# Editing a nanobody against RelE

A lone phenylalanine is the only aromatic residue in this binding site on the bacterial addiction module toxin RelE. It lies on a strand, among leucines and charged residues, with loops and a helix completing the site. The binder is a nanobody, numbered sequentially along its chain, as is the target. All structures and binding outcomes here are computed, not measured.

Target sequence: MKKQQPQTRAKIAHNVKLLRQHGNKLGMPHSKSLGLGLYELRIRGKEELRFFYCFTSQRTIHLLHAFKKKTLQTPQKELDLALRRMKV

Starting nanobody: QVQLQESGGGLVQPGGSLRLSCAASGSISRFNLMGWYRQVPGKERELVATISRGGVTLFADSARGRFTISRGNAKNTVYLQMNNLKPEDTAVYYCWSMDLDSDDPDTWGQGTQVTVSS

Here is the predicted structure of the unmutated complex.
Amino acid sequence: MKKQQPQTRAKIAHNVKLLRQHGNKLGMPHSKSLGLGLYELRIRGKEELRFFYCFTSQRTIHLLHAFKKKTLQTPQKELDLALRRMKV
Amino acid sequence: QVQLQESGGGLVQPGGSLRLSCAASGSISRFNLMGWYRQVPGKERELVATISRGGVTLFADSARGRFTISRGNAKNTVYLQMNNLKPEDTAVYYCWSMDLDSDDPDTWGQGTQVTVSS
Repeated sequence: MKKQQPQTRAKIAHNVKLLRQHGNKLGMPHSKSLGLGLYELRIRGKEELRFFYCFTSQRTIHLLHAFKKKTLQTPQKELDLALRRMKV
Repeated sequence: QVQLQESGGGLVQPGGSLRLSCAASGSISRFNLMGWYRQVPGKERELVATISRGGVTLFADSARGRFTISRGNAKNTVYLQMNNLKPEDTAVYYCWSMDLDSDDPDTWGQGTQVTVSS
């Protein structure tokens, strides 16, 4: 994520603020529940970014994986990485 | 349009086993989660298990260790093997799919009844 443009970093900060304010009640279009405590955050724009995350027992945001989605690609390995990290 | 069809439900004694099957018809997204929810009358549906196209799984605490889930990607089939069944597993089980590339509503099957009773 350090390679992000300034506009993209501002969007990330905004969406993280929304997550802190609303927690697991944040819904579409900002966040989508994938079930069993797994969530996806989408940041649309010039670069579409996706974040897979969950909440710890201390109610903090635990980032599992983040990636840039290219058009027409299915990010199967990114999802699987997040799922495996959630098990650990 | 995608339709999901469950099968394999029924009546079983405590400690018994059932295998639920789900087949998708129509065009399903290449990037999805599939799995099973269950619902006891008067309660909300609860997610039991999910599986990615890569075969990575998550389970609810109530299912972990007793249930396994698998899928065949060529036909978008998903299976739930339920072992050591308990009366509290009695519910309608729904096959479920979520499109991860769109904001389309989740896809649900019609449900299959599982009853665990002596």

In the starting model, the binder's CDR2 lies along the target's helix: Ser52 hydrogen-bonds to Asp80, while Val56 and Leu58 flank the target's Leu83. CDR3 meets the strands around the target's Lys32 and Leu34, and Phe31 of CDR1 rests against the target's Thr74, Pro75, Gln76 and Leu79. Each mutant is made from and compared with the reference, the best design so far. Edits always refer to binder positions.

## L100M

L100M, in CDR3, is predicted to bind far worse. The backbone of Leu100 hydrogen-bonds to the target's Arg42 and Arg50, but the model cannot place the mutant reliably. Methionine keeps both the backbone and the nonpolar character, so those contacts do not explain the loss.

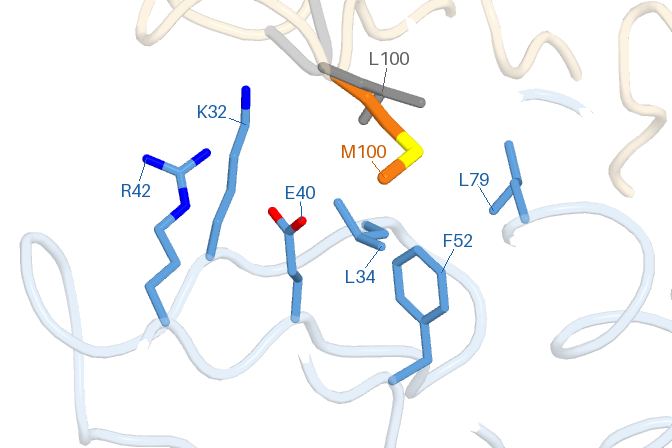
L100M near the target's Leu34, Arg42 and Phe52, with the old side chain gray, the new one orange and target residues blue. The close-ups each come from a single predicted structure, whose polar contacts are dashed; only those that persist from model to model count as bonds in the text.

## F31W/S52A/S102A

F31W/S52A/S102A is predicted to be strongly deleterious, and its position on the target is uncertain. Tryptophan enlarges the ring beside the target's Pro75, and Ala52 lacks the hydroxyl that can bond to the target's Asp80. Ser102 bonds to the target's Lys32 through backbone, which alanine retains. No single edit can be blamed.

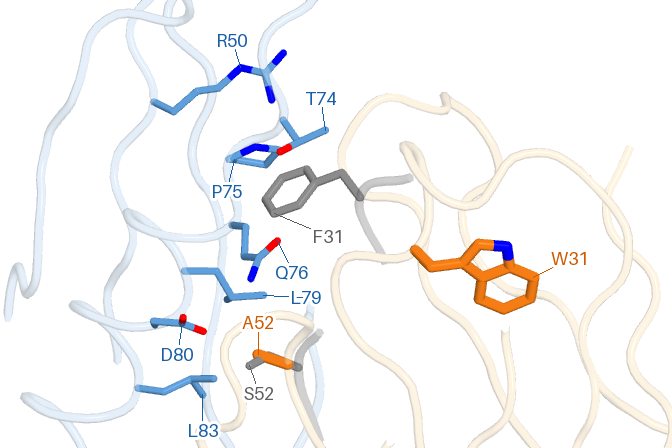
F31W and S52A with the target's Thr74, Pro75, Gln76, Leu79 and Asp80.

## T57S

T57S, in CDR2, is predicted to bind better and becomes the reference. Thr57 hydrogen-bonds to the target's Lys87, whereas serine, a methyl group smaller, makes no consistent contact. The binder's Ser102 also loses its bond to the target's Lys32. These contact changes leave the gain unexplained.

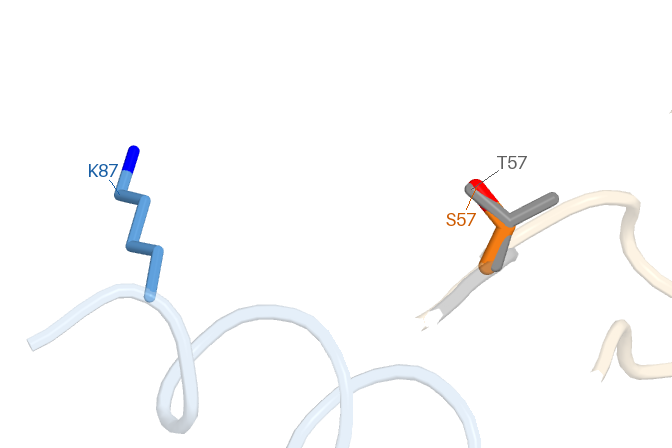
T57S beside the target's Lys87.

## L58I

The model rates L58I less likely to bind, and it is dropped. Both side chains pack against the target's Leu36, Leu83 and Met86, and the binder's Ser102 even regains its bond. Isoleucine branches closer to the backbone, so it may fit this nonpolar patch less comfortably.

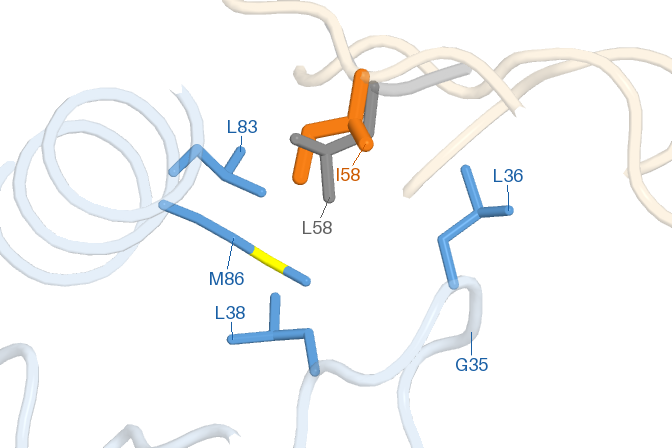
L58I among the target's Leu36, Leu83 and Met86.

## G54L

G54L is predicted to diminish binding sharply. Gly54 of CDR2 only grazes the target's Gln76 and Asp80, and the mutant has no dependable placement. Leucine may crowd the helix or strain a turn that relies on glycine's flexibility.

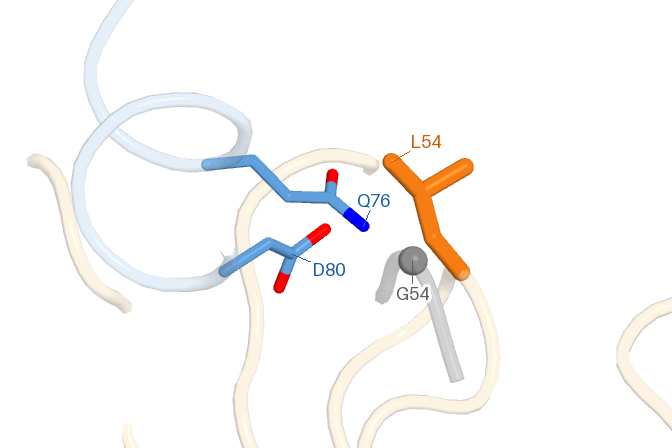
G54L near the target's Gln76 and Asp80.

## S102R

S102R, in CDR3, is predicted to be neutral and is not kept. Serine and arginine alike just brush the target's Lys32, so the added length and charge seem to find no partner.

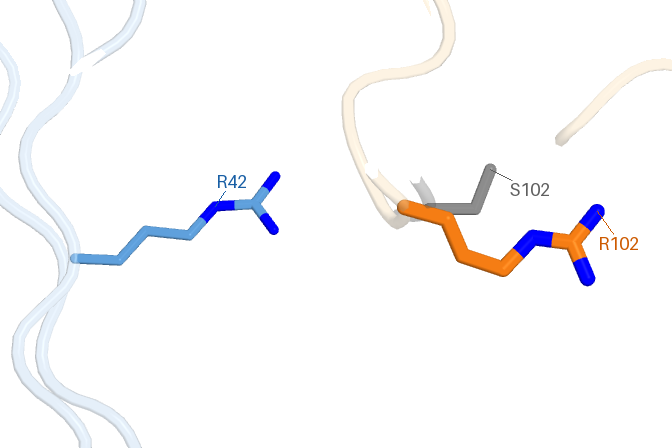
S102R with the target's Arg42.

## R53Q/F59L/L100M

R53Q/F59L/L100M is predicted to boost binding and becomes the reference. In CDR2, position 53 stays in marginal contact with the target's Gln76, and position 59 with its Leu36. Leu100 packs against the target's Leu34, while flexible Met100 also reaches its Phe52, Thr74 and Leu79, and the backbone bond shifts from the target's Arg50 to Arg42.

The binder's Leu33 gains the target's Leu34, and its Asp101 engages the target's Gln73 and Thr74. Meanwhile, the binder's Phe31 lets go of the target's Thr74, Pro75 and Leu79. This repacking may explain the gain, but L100M alone fares badly in the starting design, so credit belongs to the combination in this background.

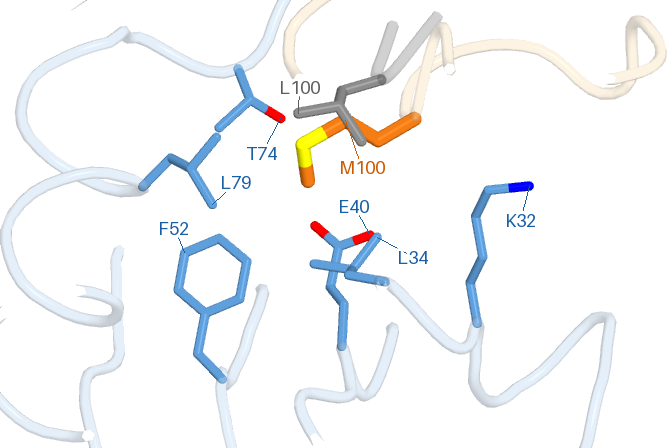
L100M among the target's Leu34, Phe52, Thr74 and Leu79.

## S29R

S29R, in CDR1, is more likely to bind, by the model, and is carried forward. Ser29 makes a backbone hydrogen bond to the target's Gln73, which arginine merely skims, and the binder's Met100 loses the target's Leu79. Nothing in these contacts accounts for the improvement.

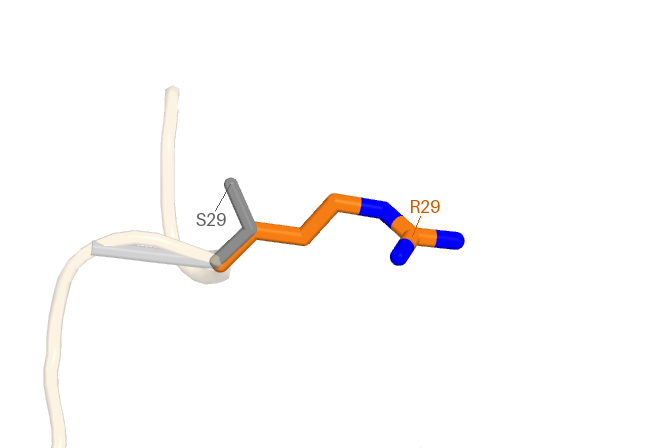
S29R, with no target residue close enough to draw.

## V56D/S57T/L58Y

V56D/S57T/L58Y is predicted to bind much worse, with no trustworthy arrangement on the target. In the reference, Val56 packs against the target's Asp80, Leu83 and Arg84, Ser57 now has a backbone bond to its Lys87, and Leu58 covers the nonpolar patch. Aspartate could repel the target's Asp80, tyrosine may be too bulky, and threonine undoes an earlier gain. Their effects cannot be separated.

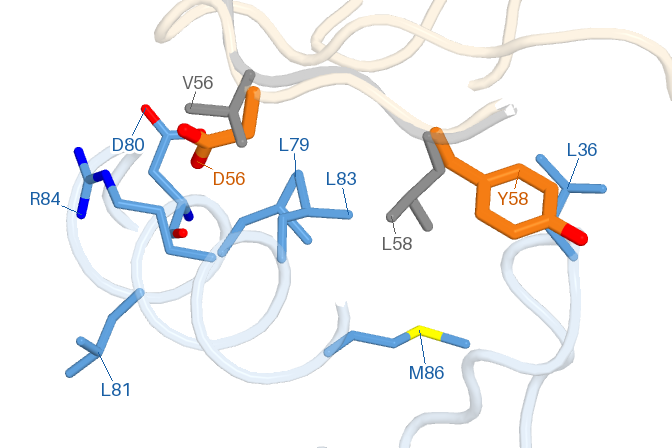
V56D and L58Y, laid onto the earlier design's pose, near the target's Leu36, Asp80, Leu83 and Arg84.

## L33K/S52N/L58F

L33K/S52N/L58F is predicted to be highly deleterious, and the model cannot settle on a placement. Lysine brings charge where Leu33 of CDR1 packs against the target's Leu34 and Leu79. Asparagine alters the hydrogen-bond partner of the target's Asp80, and phenylalanine brings a rigid ring to the patch around the target's Leu83. Any of these could contribute.

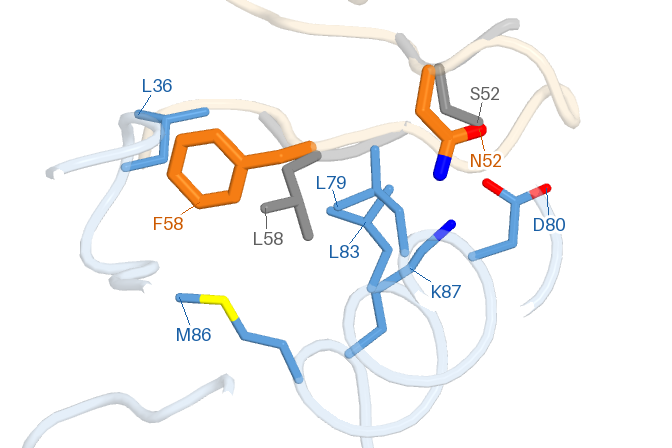
S52N and L58F, laid onto the earlier design's pose, near the target's Leu36, Asp80 and Leu83.

## R30Y

R30Y leaves predicted binding about the same and is set aside. Arg30 of CDR1 hardly reaches the target's Gln73, and tyrosine finds no lasting contact, suggesting a peripheral position.

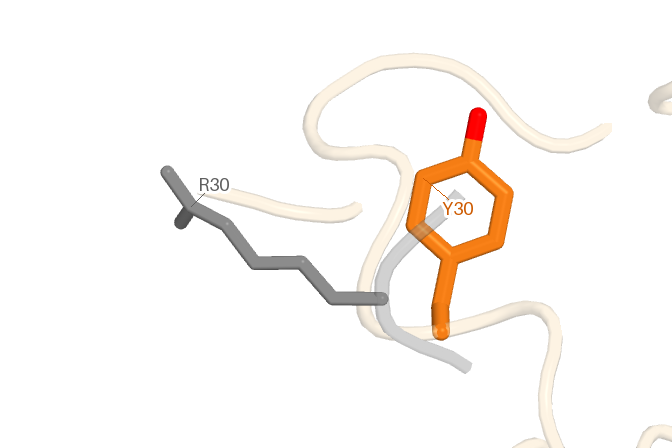
R30Y, with the old binder laid onto the new pose and no target residue close enough to draw.

## I28L

I28L, also in CDR1, is predicted to be neutral, so the reference stands. Neither isomer touches the target consistently, which may be why the branching matters little.

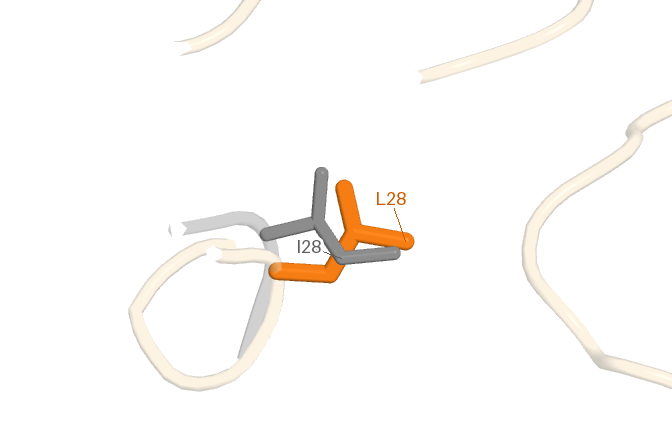
I28L, with no target residue near enough to show.

## G54L on the updated reference

G54L is again predicted to bind far worse. This time leucine is modelled against the target's Gln76 and Asp80, which glycine only grazes. The binder's Gln53 also presses on the target's Gln76, while its Met100 loses the target's Lys32. Extra contact need not help: a nonpolar group here may shield polar residues from water without replacing their hydrogen bonds.

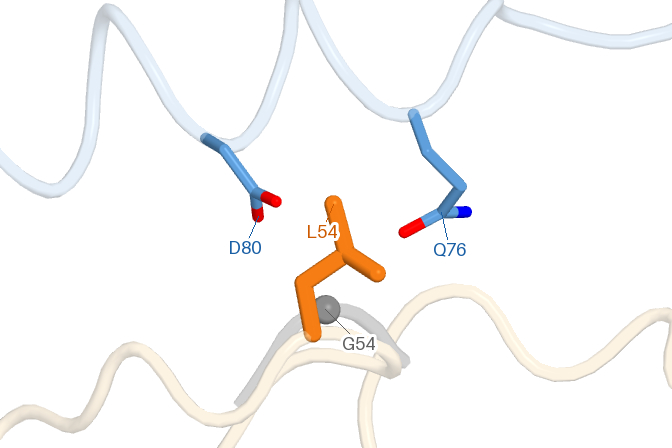
G54L beside the target's Gln76 and Asp80.

## L59H

The model finds L59H about as likely to bind, and it is not adopted. Histidine, like leucine, sits at the fringe of the target's Leu36, apparently too far out for polarity to matter.

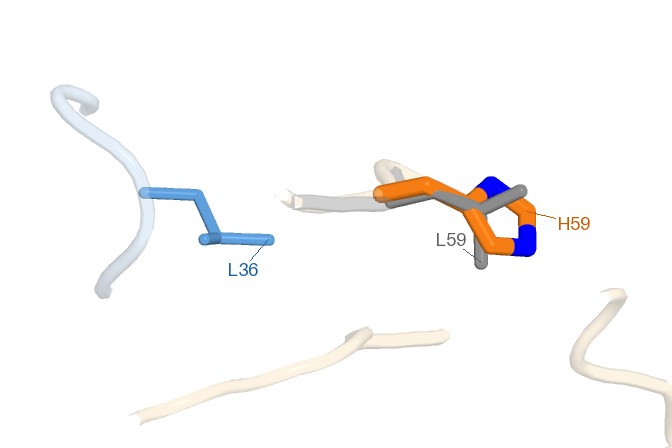
L59H near the target's Leu36.

## V56K

V56K is predicted to diminish binding severely, leaving the placement unresolved. Compact valine sits against the target's Asp80, Leu83 and Arg84. Lysine might pair with that aspartate, but it probably packs poorly on the leucine and could repel the arginine.

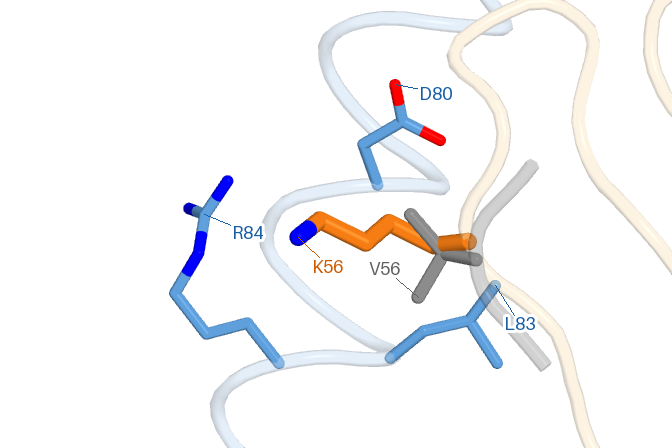
V56K with the target's Asp80, Leu83 and Arg84.

## S57K

S57K is far less likely to bind, by the model. The backbone bond to the target's Lys87 survives, but other contacts shift. The binder's Leu33 trades the target's Leu34 and Leu79 for Leu36, and its framework Leu47 loses the target's Gly35. The binder's Thr50 gains the target's Leu36, and its Asn32 bonds to the target's Gln76. A long, positive side chain near the target's Lys87 may push the interface out of register.

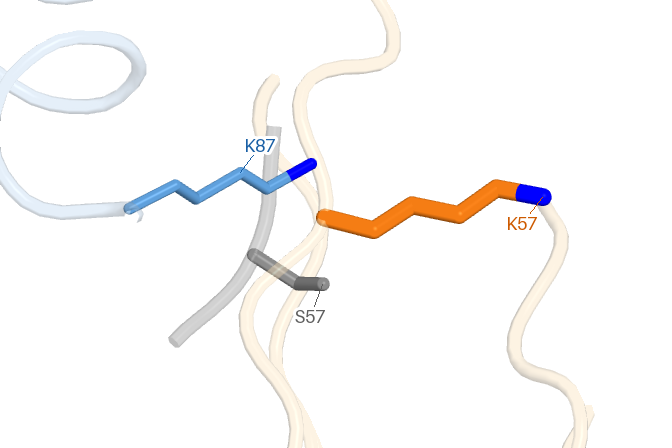
S57K beside the target's Lys87.

## L58E

L58E is predicted to be strongly deleterious. Glutamate still touches the target's Leu36 and Met86 but loses its Leu83 and Lys87. The binder's Thr50 gains the target's Leu36, while its Met100 loses the target's Lys32. Placing a carboxylate on a nonpolar patch is probably costly, and no salt bridge appears in return.

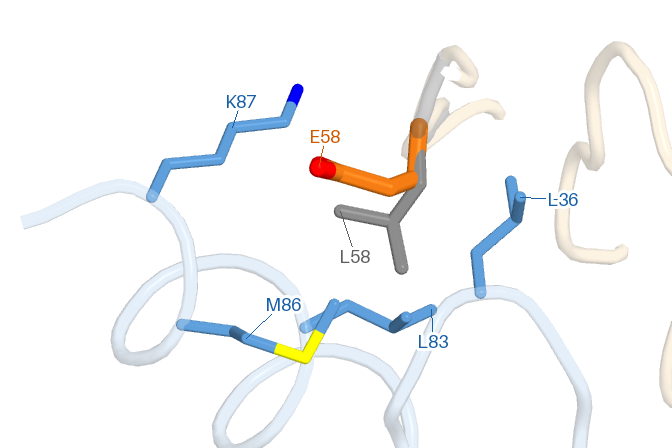
L58E among the target's Leu36, Leu83, Met86 and Lys87.

## The final design

The best design carries S29R/R53Q/T57S/F59L/L100M. It is predicted to bind far better than the start, with moderate confidence in the modelled interface.

Final nanobody: QVQLQESGGGLVQPGGSLRLSCAASGSIRRFNLMGWYRQVPGKERELVATISQGGVSLLADSARGRFTISRGNAKNTVYLQMNNLKPEDTAVYYCWSMDMDSDDPDTWGQGTQVTVSS

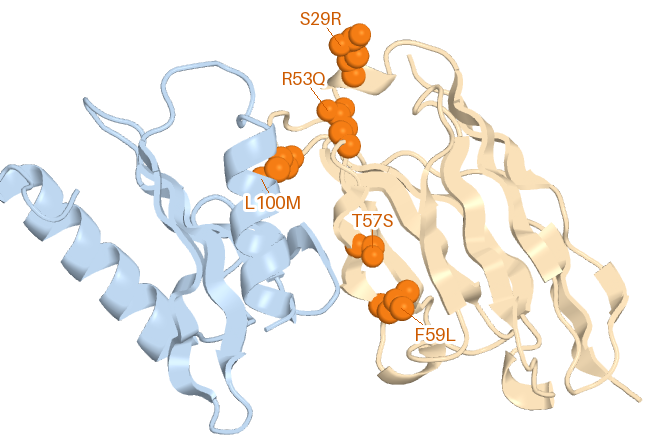
The final complex, with the target pale blue, the binder pale orange and the side chains that differ from the start as orange spheres.

## What this target wants from a binder

Along the helix, the predictions favor a compact, uncharged CDR2: valine at 56 against the target's Leu83, and leucine at 58 across its Leu36, Leu83 and Met86. They prefer glycine at 54 and a small serine at 57, whose backbone bonds to the target's Lys87. The binder's Ser52 supplies a hydrogen bond to the target's Asp80, though it is never edited alone.

On the strands, the modelled interface rests on the binder's nonpolar Leu33, Leu47, Met98 and Met100. The last reaches the target's Phe52, but is favored only together with Gln53 and Leu59 in the Ser57 background. The binder's Asp101 adds a salt bridge to the target's Lys69 and hydrogen bonds to its Thr74.

Binder positions 28, 30, 59 and 102 tolerate the single edits tried, and arginine is favored at 29 for unclear reasons. The predictions argue against bulk at 54, lysine at 56 or 57, and charge or even altered branching at 58.